The starting design is a 72-residue minibinder that lays its β-strands against an amino acid-binding ACT domain protein from Spirochaetales. All the structures and binding outcomes described here are computed, and would need testing at the bench.

Target: MKQQVLVTAVGKDRIGIVDDLSKEILDRSCNIEESRMALLGGDFAILLLISGPADRLARLIKDKNLLENRLQLTIQMGYTAASPNTINAIPYILESSSLDTPGIVHSVSTVLRRYGINITDLETNTESAPMTGAPLFIIKAQLLIPTDVSIISLRKELEELELNYNLDLRLRPAM

Starting design: QPPEPFVPTNDPDEIYRNVFGGKPPDPPELDWFVEEDDDDLEYFLEVDHEGRHFAFQLTTEDALEAAVAKLQ

Folding the sequences together gives this model.
């Protein structure tokens, strides 16, 4: 079981920040296994899952303050380990759109929590409706739905959310 | 071999065996739907049976109809 480090970094957006950060990791004989990055407002945020020899990972962590100063980022680092796979789950994609209604993310996530469903990726944004220009709130989520969850019961509860919150919601298996 | 929880297949016999394991069962609950993706339609069949959920992806309406008929 290999040991890994989760790196989180936040700072002002600039050209070359991903290249600079990845070079610092490569120079320390570490490898980027997974990453997620977003520009939100004027800020850059990235999550990195890093692997490497134990002594190299320890050196990377020791250099946190050096990297913060060199890259002008706020950085956190912590050891983590690969989670055991959820063996009996099906990946799903959930997409929804609605007019501006507060609490929709909470309402959807509450149903998912009640069914023991893991959300593995979540993105939300606001778009303009094609016909009216009104703001649409968009949710895109990747889910792992356990095989012992009744999918038909889940879909009935999600239909109730659609009616109660005037949502357009789609749920489909992935891959 | 344990049944696969997500199977791309058009074969209604494979779907039947994956869901039922060769014995006549209580009727499963079924749901199906169609998704449009650019140039093509994608067909999905979802099954709840004996506390387990299965999903199948099919490429044609005829395959979906055959699978539904096979399961009831």
């Amino acid at each position: 079981m290999k040991q890994q480090v989760l790196v989180t970094a936040v700072g002002k957006d600039r050209i070359g920040i991903v290249d600079d950060l990845s070079k610092e990791i490569l120079d320390r004989s570490c490898n980027i296994e997974e990453s997620r990055m977003a520009l939100l407002g004027g800020d850059f945020a990235i999550l990195l899952l890093i692997s490497g020899p134990a002594d190299r990972l320890a050196r990377l962590i020791k250099d946190k303050n050096l990297l913060e100063n060199r890259l002008q980022l706020t950085i956190q680092m912590g050891y983590t380990a690969a989670s055991p796979n959820t063996i009996n789950a099906i990946p799903y994609i959930l997409e929804s759109s609605s007019l501006d209604t507060p609490g929709i993310v909470h309402s959807v996530s509450t149903v998912l929590r009640r069914y023991g469903i893991n959300i593995t990726d979540l993105e939300t944004n606001t778009e303009s409706a094609p016909m009216t220009g009104a703001p649409l709130f968009i949710i895109k989520a990747q889910l792992l739905i356990p095989t012992d969850v009744s999918i038909i019961s889940l879909r009935k509860e999600l239909e109730e959310l659609e009616l109660n919150y005037n949502l357009d919601l789609r749920l489909r298996p992935a891959m | 071999q344990p049944p696969e929880p997500f199977v791309p297949t058009n074969d209604p016999d494979e779907i039947y065996r994956n869901v039922f394991g060769g014995k006549p069962p209580d009727p499963p609950e079924l749901d199906w739907f169609v998704e449009e993706d650019d140039d093509d339609l994608e067909y999905f069949l979802e099954v709840d049976h004996e506390g387990r959920h299965f999903a199948f992806q099919l490429t044609t309406e005829d395959a979906l109809e055959a699978a539904v008929a096979k399961l009831q």

The binder's Pro5 rests on the target's Ile90 and Thr147, its Phe6 covers Ile90, Pro173, Ala174 and Met175, and its Phe44 and Ala55 also meet Pro173. Binder Phe33 lies against target Arg155 and Arg172, while binder Glu35, Glu42 and Glu46 form salt bridges with Arg170, Arg172 and Arg155, respectively. Binder Asp48 sits where a target helix begins, at Ile151 and Ile152, and binder His53 lies by Tyr92 and the Thr147 loop. Throughout, residues numbered 90 and above are the target's, and the rest are the binder's.

The first trial, P5I + F33W + E46Y, ranks worse than the start. The variant cannot be placed reliably, so only the old contacts offer clues. Glu46, on the third strand, hydrogen-bonds to Tyr92 and pairs with Arg155, and tyrosine lacks the charge for that pairing. Extra bulk at position 33 or a looser loop without Pro5 could also contribute.

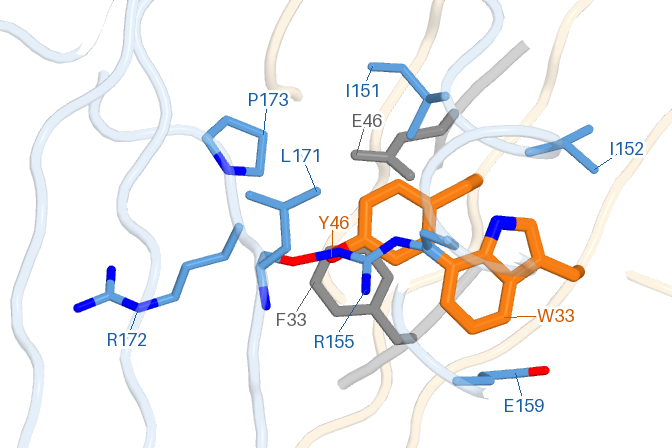
E46Y and F33W, with old side chains in gray, new ones in orange and target residues, including Ile151, Arg155 and Arg172, in blue. Dashes in these pictures mark polar contacts in a single prediction; the text counts only contacts that most of the models share.

P5K + E35R also comes out behind in the prediction, with no dependable binding mode. Arginine on the second strand puts a positive charge where Glu35 pairs with Arg170 and touches Arg172, so repulsion is plausible. Lysine, meanwhile, replaces the compact proline ring against Ile90.

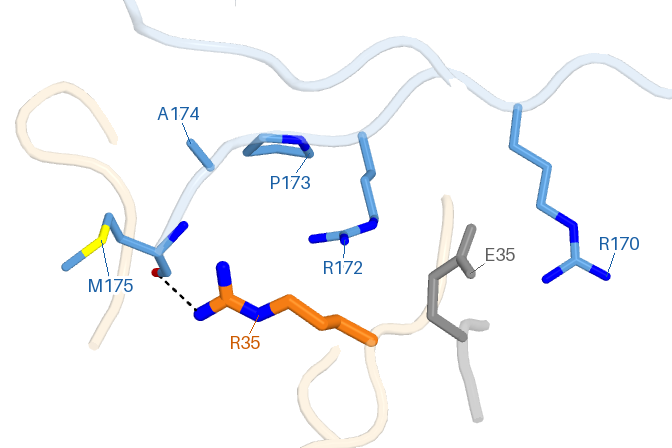
E35R beside target Arg170 and Arg172.

D31H + Q57M ranks better than the start. Asp31, on the second strand, only grazes Ile152 and Arg155, whereas histidine packs against both and hydrogen-bonds to the arginine. On the fourth strand, Gln57 has no lasting contact, but methionine just reaches Met175, and nearby Ala55 picks up Ile90. Broader packing may explain the gain, and both changes are carried forward.

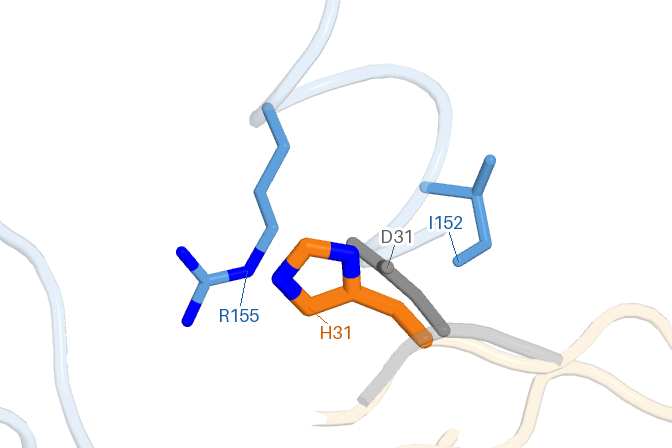
D31H beside target Ile152 and Arg155.

With E46W + H53L, the prediction falls far behind the best design so far, and the binder's position becomes uncertain. His53, on the fourth strand, nestles among Ile90, Tyr92, Ile145, Thr147 and Ile151. It and Glu46 both hydrogen-bond to Tyr92, so the changes replace both of those partners with greasier side chains and remove a charge facing Arg155.

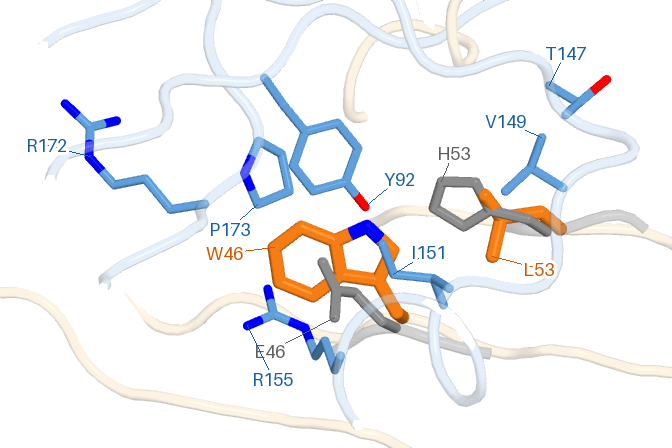
H53L and E46W laid onto the earlier design's pose, near target Tyr92, Thr147, Ile151 and Arg155.

F6V + F33Y + H53L ranks far worse as well, without a trustworthy pose. Valine is probably too short to span Ile90 through Met175 as the first strand's Phe6 does, and tyrosine adds a hydroxyl near Arg155 and Arg172. H53L recurs, but its share of the loss cannot be separated.

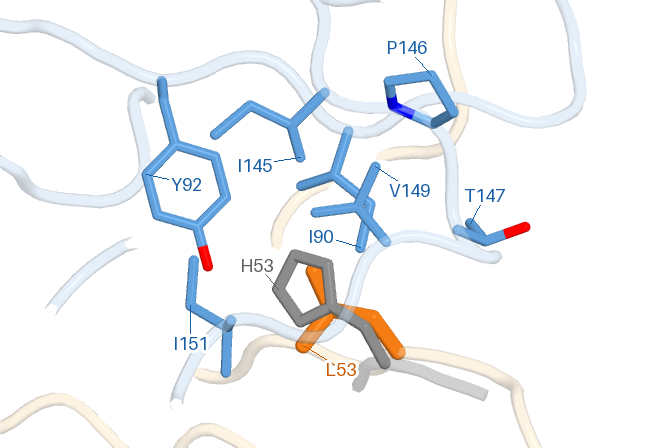
H53L among target Ile90, Tyr92, Thr147 and Ile151.

The next trial, E35K + E46L + D48Y, comes out far behind in the prediction and yields no clear new contacts. It removes acids facing Arg170 and Arg155, reversing one charge. It also removes Asp48, which hydrogen-bonds from the third strand to Ser150 and the backbone of Ile151 and Ile152. A short carboxylate suits the exposed amides at the start of a helix, and tyrosine is unlikely to imitate it.

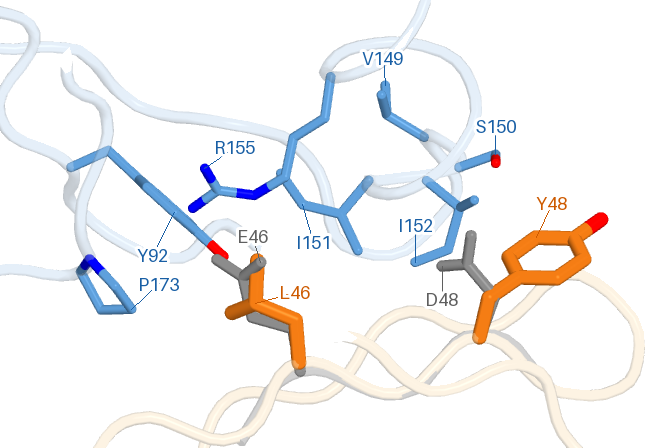
D48Y and E46L laid onto the earlier design's pose, near target Tyr92, Ser150, Ile151, Ile152 and Arg155.

F44N + F54L ranks far worse, and again the model settles on no reliable placement. Phe44, on the third strand, offers Pro173 an aromatic face that a small, polar asparagine cannot supply. Phe54 hardly meets Ile90, so any cost of changing it may arise within the binder's own fold.

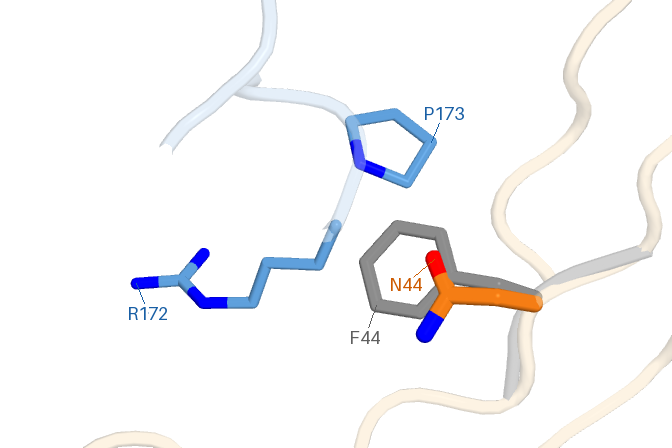
F44N beside target Arg172 and Pro173.

For H31W + D48V, the prediction is far behind and the pose unresolved. Valine's side chain cannot accept the hydrogen bonds that Asp48 takes from the start of the helix. Tryptophan may also be too large for the place His31 occupies against Ile152 and Arg155.

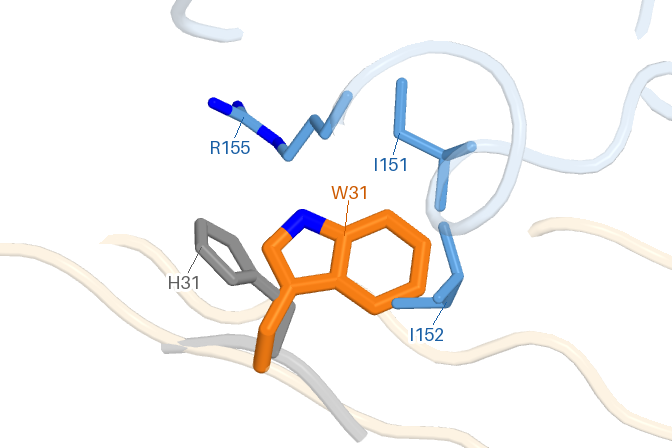
H31W laid onto the earlier design's pose, near target Ile151, Ile152 and Arg155.

P8E + P25S comes out far ahead in the prediction and becomes the best design so far. The contacts do not explain it. Neither position 8, on the first strand, nor position 25, in a loop, touches the target steadily before or after. His31 even loses its hydrogen bond to Arg155, and Ala55 its contact with Ile90. Replacing the prolines may let the backbone adopt a more favorable shape.

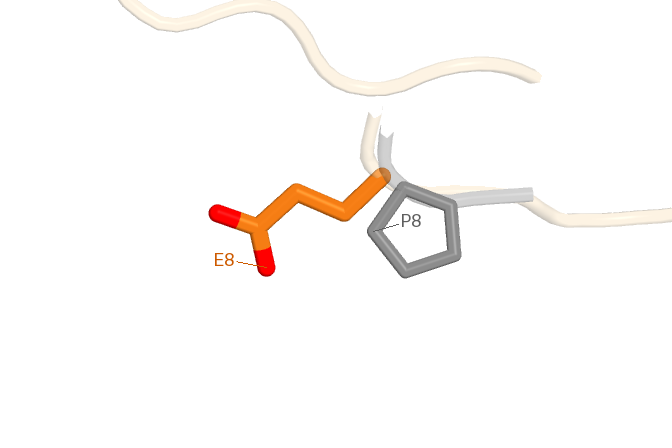
P8E, with no target residue close enough to be drawn.

F6L + E35K + E46G ranks far worse than that design, with no convincing placement. Leucine shrinks the side chain over Ile90 and Pro173, lysine confronts Arg170 with a like charge, and glycine leaves nothing to reach Tyr92, Ile151 or Arg155. Any of these could contribute.

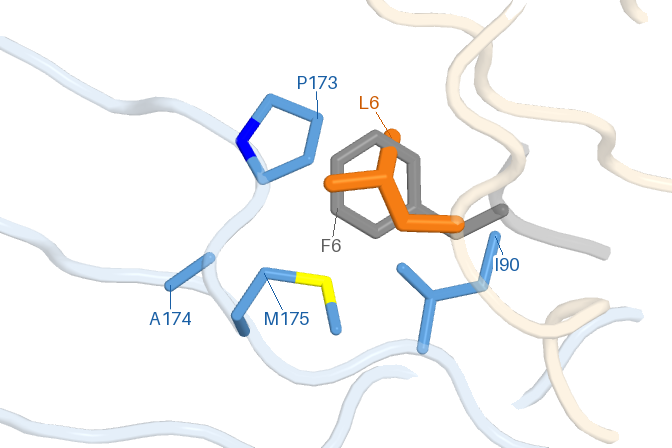
F6L laid onto the earlier design's pose, near target Ile90, Pro173, Ala174 and Met175.

L30S + R52Q comes out about level in the prediction and is not kept. Position 30, on the second strand, skims Ile152 as either leucine or serine. On the fourth strand, glutamine packs against and hydrogen-bonds to Thr147, which Arg52 only brushes, but His53 loses its hydrogen bond to Tyr92. The gain and loss may cancel, or both may matter little.

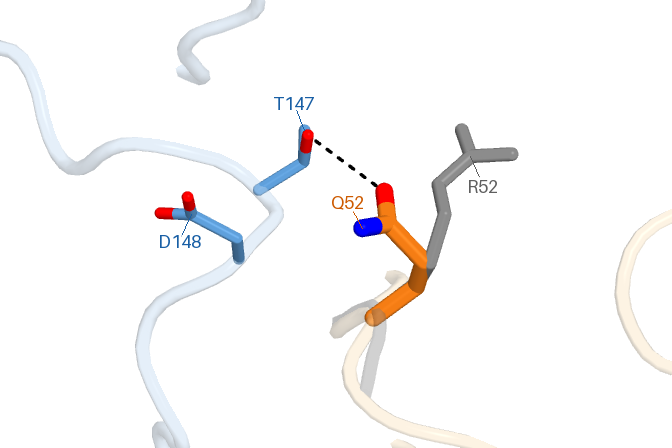
R52Q beside target Thr147 and Asp148.

E8Q + Y16R + T59S ranks better, and all three changes are carried forward. Gln8 lightly touches Met175, where Glu8 has no steady contact. Positions 16, in the first helix, and 59, in a loop, remain off the interface. Ala55 regains Ile90 and Met57 now packs against Met175, which suggests an indirect benefit from closer seating on this hydrophobic patch.

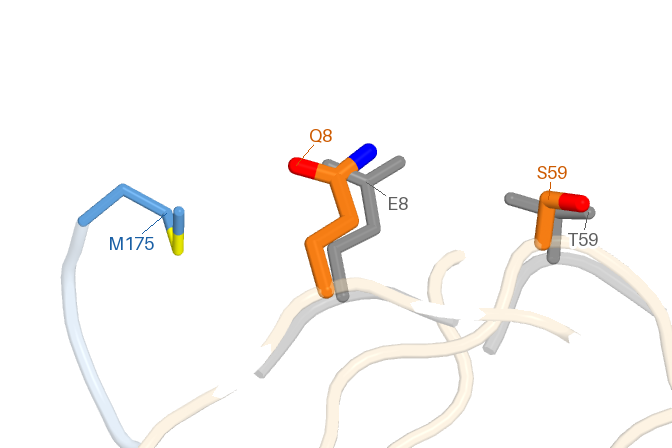
E8Q and T59S, with target Met175.

F6M + D48F lands far behind the best design so far in the prediction, and its contacts cannot be read with confidence. Flexible methionine replaces the flat ring on the hydrophobic patch, and phenylalanine offers no side-chain hydrogen bonds to Ser150 or the helix backbone. Tyrosine, valine and phenylalanine at position 48 all accompany large losses, though always alongside other changes.

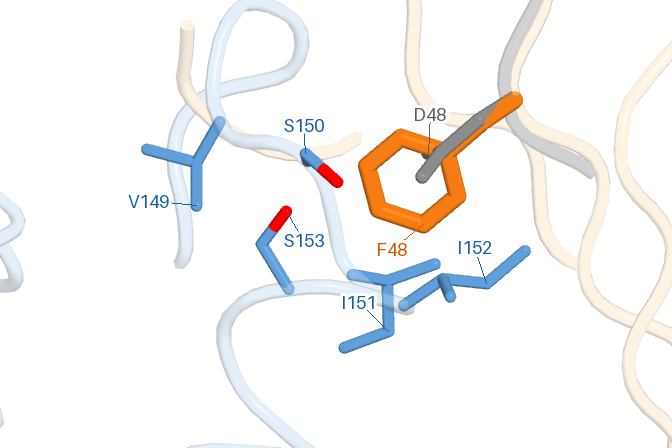
D48F laid onto the earlier design's pose, near target Ser150, Ile151 and Ile152.

F6L + F54N ranks worse. Leucine keeps Pro173, Ala174 and Met175 but no longer reaches Ile90, while Asn54 grazes Ile90 much as Phe54 does. Pro5 loses Thr147, and His53 parts from Tyr92 while gaining a hydrogen bond to the Pro146 backbone. That bond and closer packing of Gln8 against Met175 apparently do not compensate.

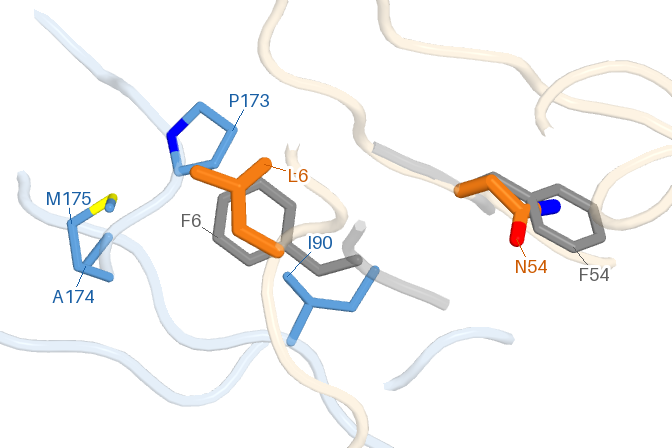
F6L and F54N near target Ile90, Pro173, Ala174 and Met175.

R52A + F54Y comes out far behind in the prediction, although both positions are marginal to the interface. Ala52 still brushes Thr147, and Tyr54 gives up only a faint contact with Ile90. The larger effect is elsewhere: Pro5 loses Ile90 and Thr147, and Phe6 loses Ile90. These fourth-strand changes may therefore displace the binder's N-terminal segment.

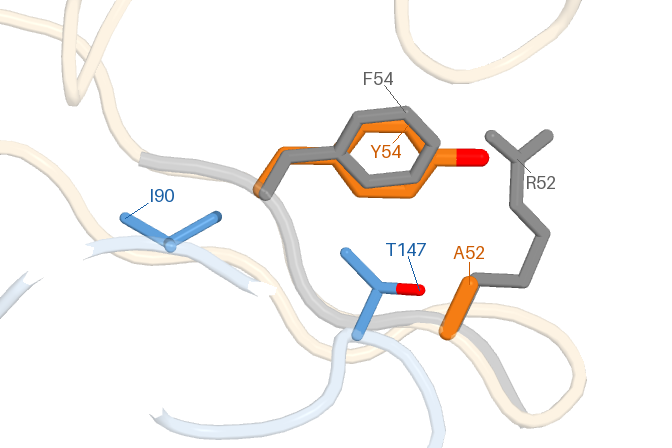
R52A and F54Y near target Ile90 and Thr147.

E29R + E35Q + H53L ranks far worse. Arg29, on the second strand, lies against Ile152 as the glutamate does. Gln35 still touches Arg172 but cannot form the salt bridge with Arg170. Leu53 retains Ile90, Thr147, Ile151 and the backbone hydrogen bond to Thr147, yet loses Tyr92. Asp48 also lets go of Ser150 and the Ile151 backbone, so the loss probably reflects a weakened polar network across the site.

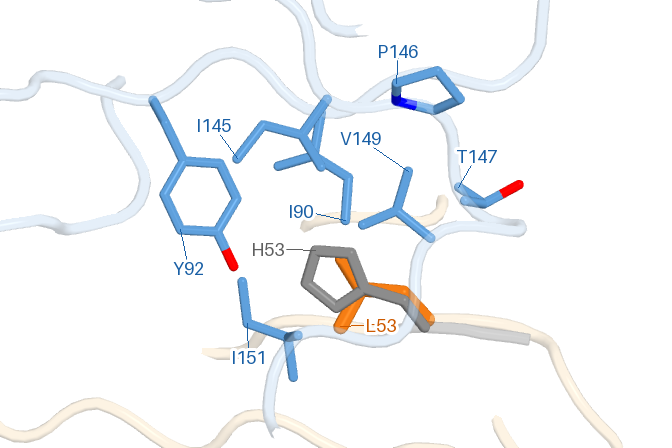
H53L near target Ile90, Tyr92, Thr147 and Ile151.

The best design overall comes from the E8Q + Y16R + T59S trial and carries P8Q + Y16R + P25S + D31H + Q57M + T59S relative to the start. It ranks far better than the starting design, and its interface is predicted with confidence.

Final design: QPPEPFVQTNDPDEIRRNVFGGKPSDPPELHWFVEEDDDDLEYFLEVDHEGRHFAFMLSTEDALEAAVAKLQ

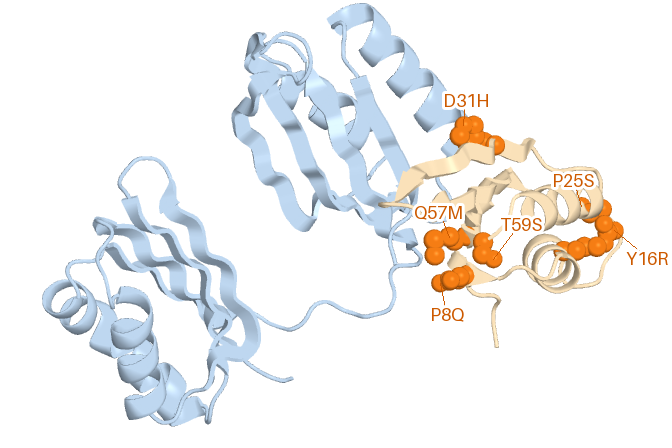
The whole final complex, with the target in pale blue, the binder in pale orange and side chains that differ from the start as orange spheres.

Against this target, the predictions favor a binder that combines hydrophobic cover with well-placed acids. Pro5, aromatic rings at 6 and 44, a small Ala55 and Met57 cover the patch formed by Ile90, Pro173 and Met175. Glutamates at 35, 42 and 46 answer Arg170, Arg172 and Arg155, with His31 and Phe33 lying alongside Arg155. Asp48 caps the helix, and His53 supplies a polar ring between Tyr92 and the Thr147 loop. Because every trial combines changes, these individual roles remain inferences.

The predictions disfavor combinations that neutralize or reverse the acids at 35 and 46, put hydrophobic side chains at 48 or 53, or replace Phe6, Phe44 or even the peripheral Phe54. They favor keeping that core while adjusting its rim and the scaffold behind it, notably by replacing the prolines at 8 and 25 together.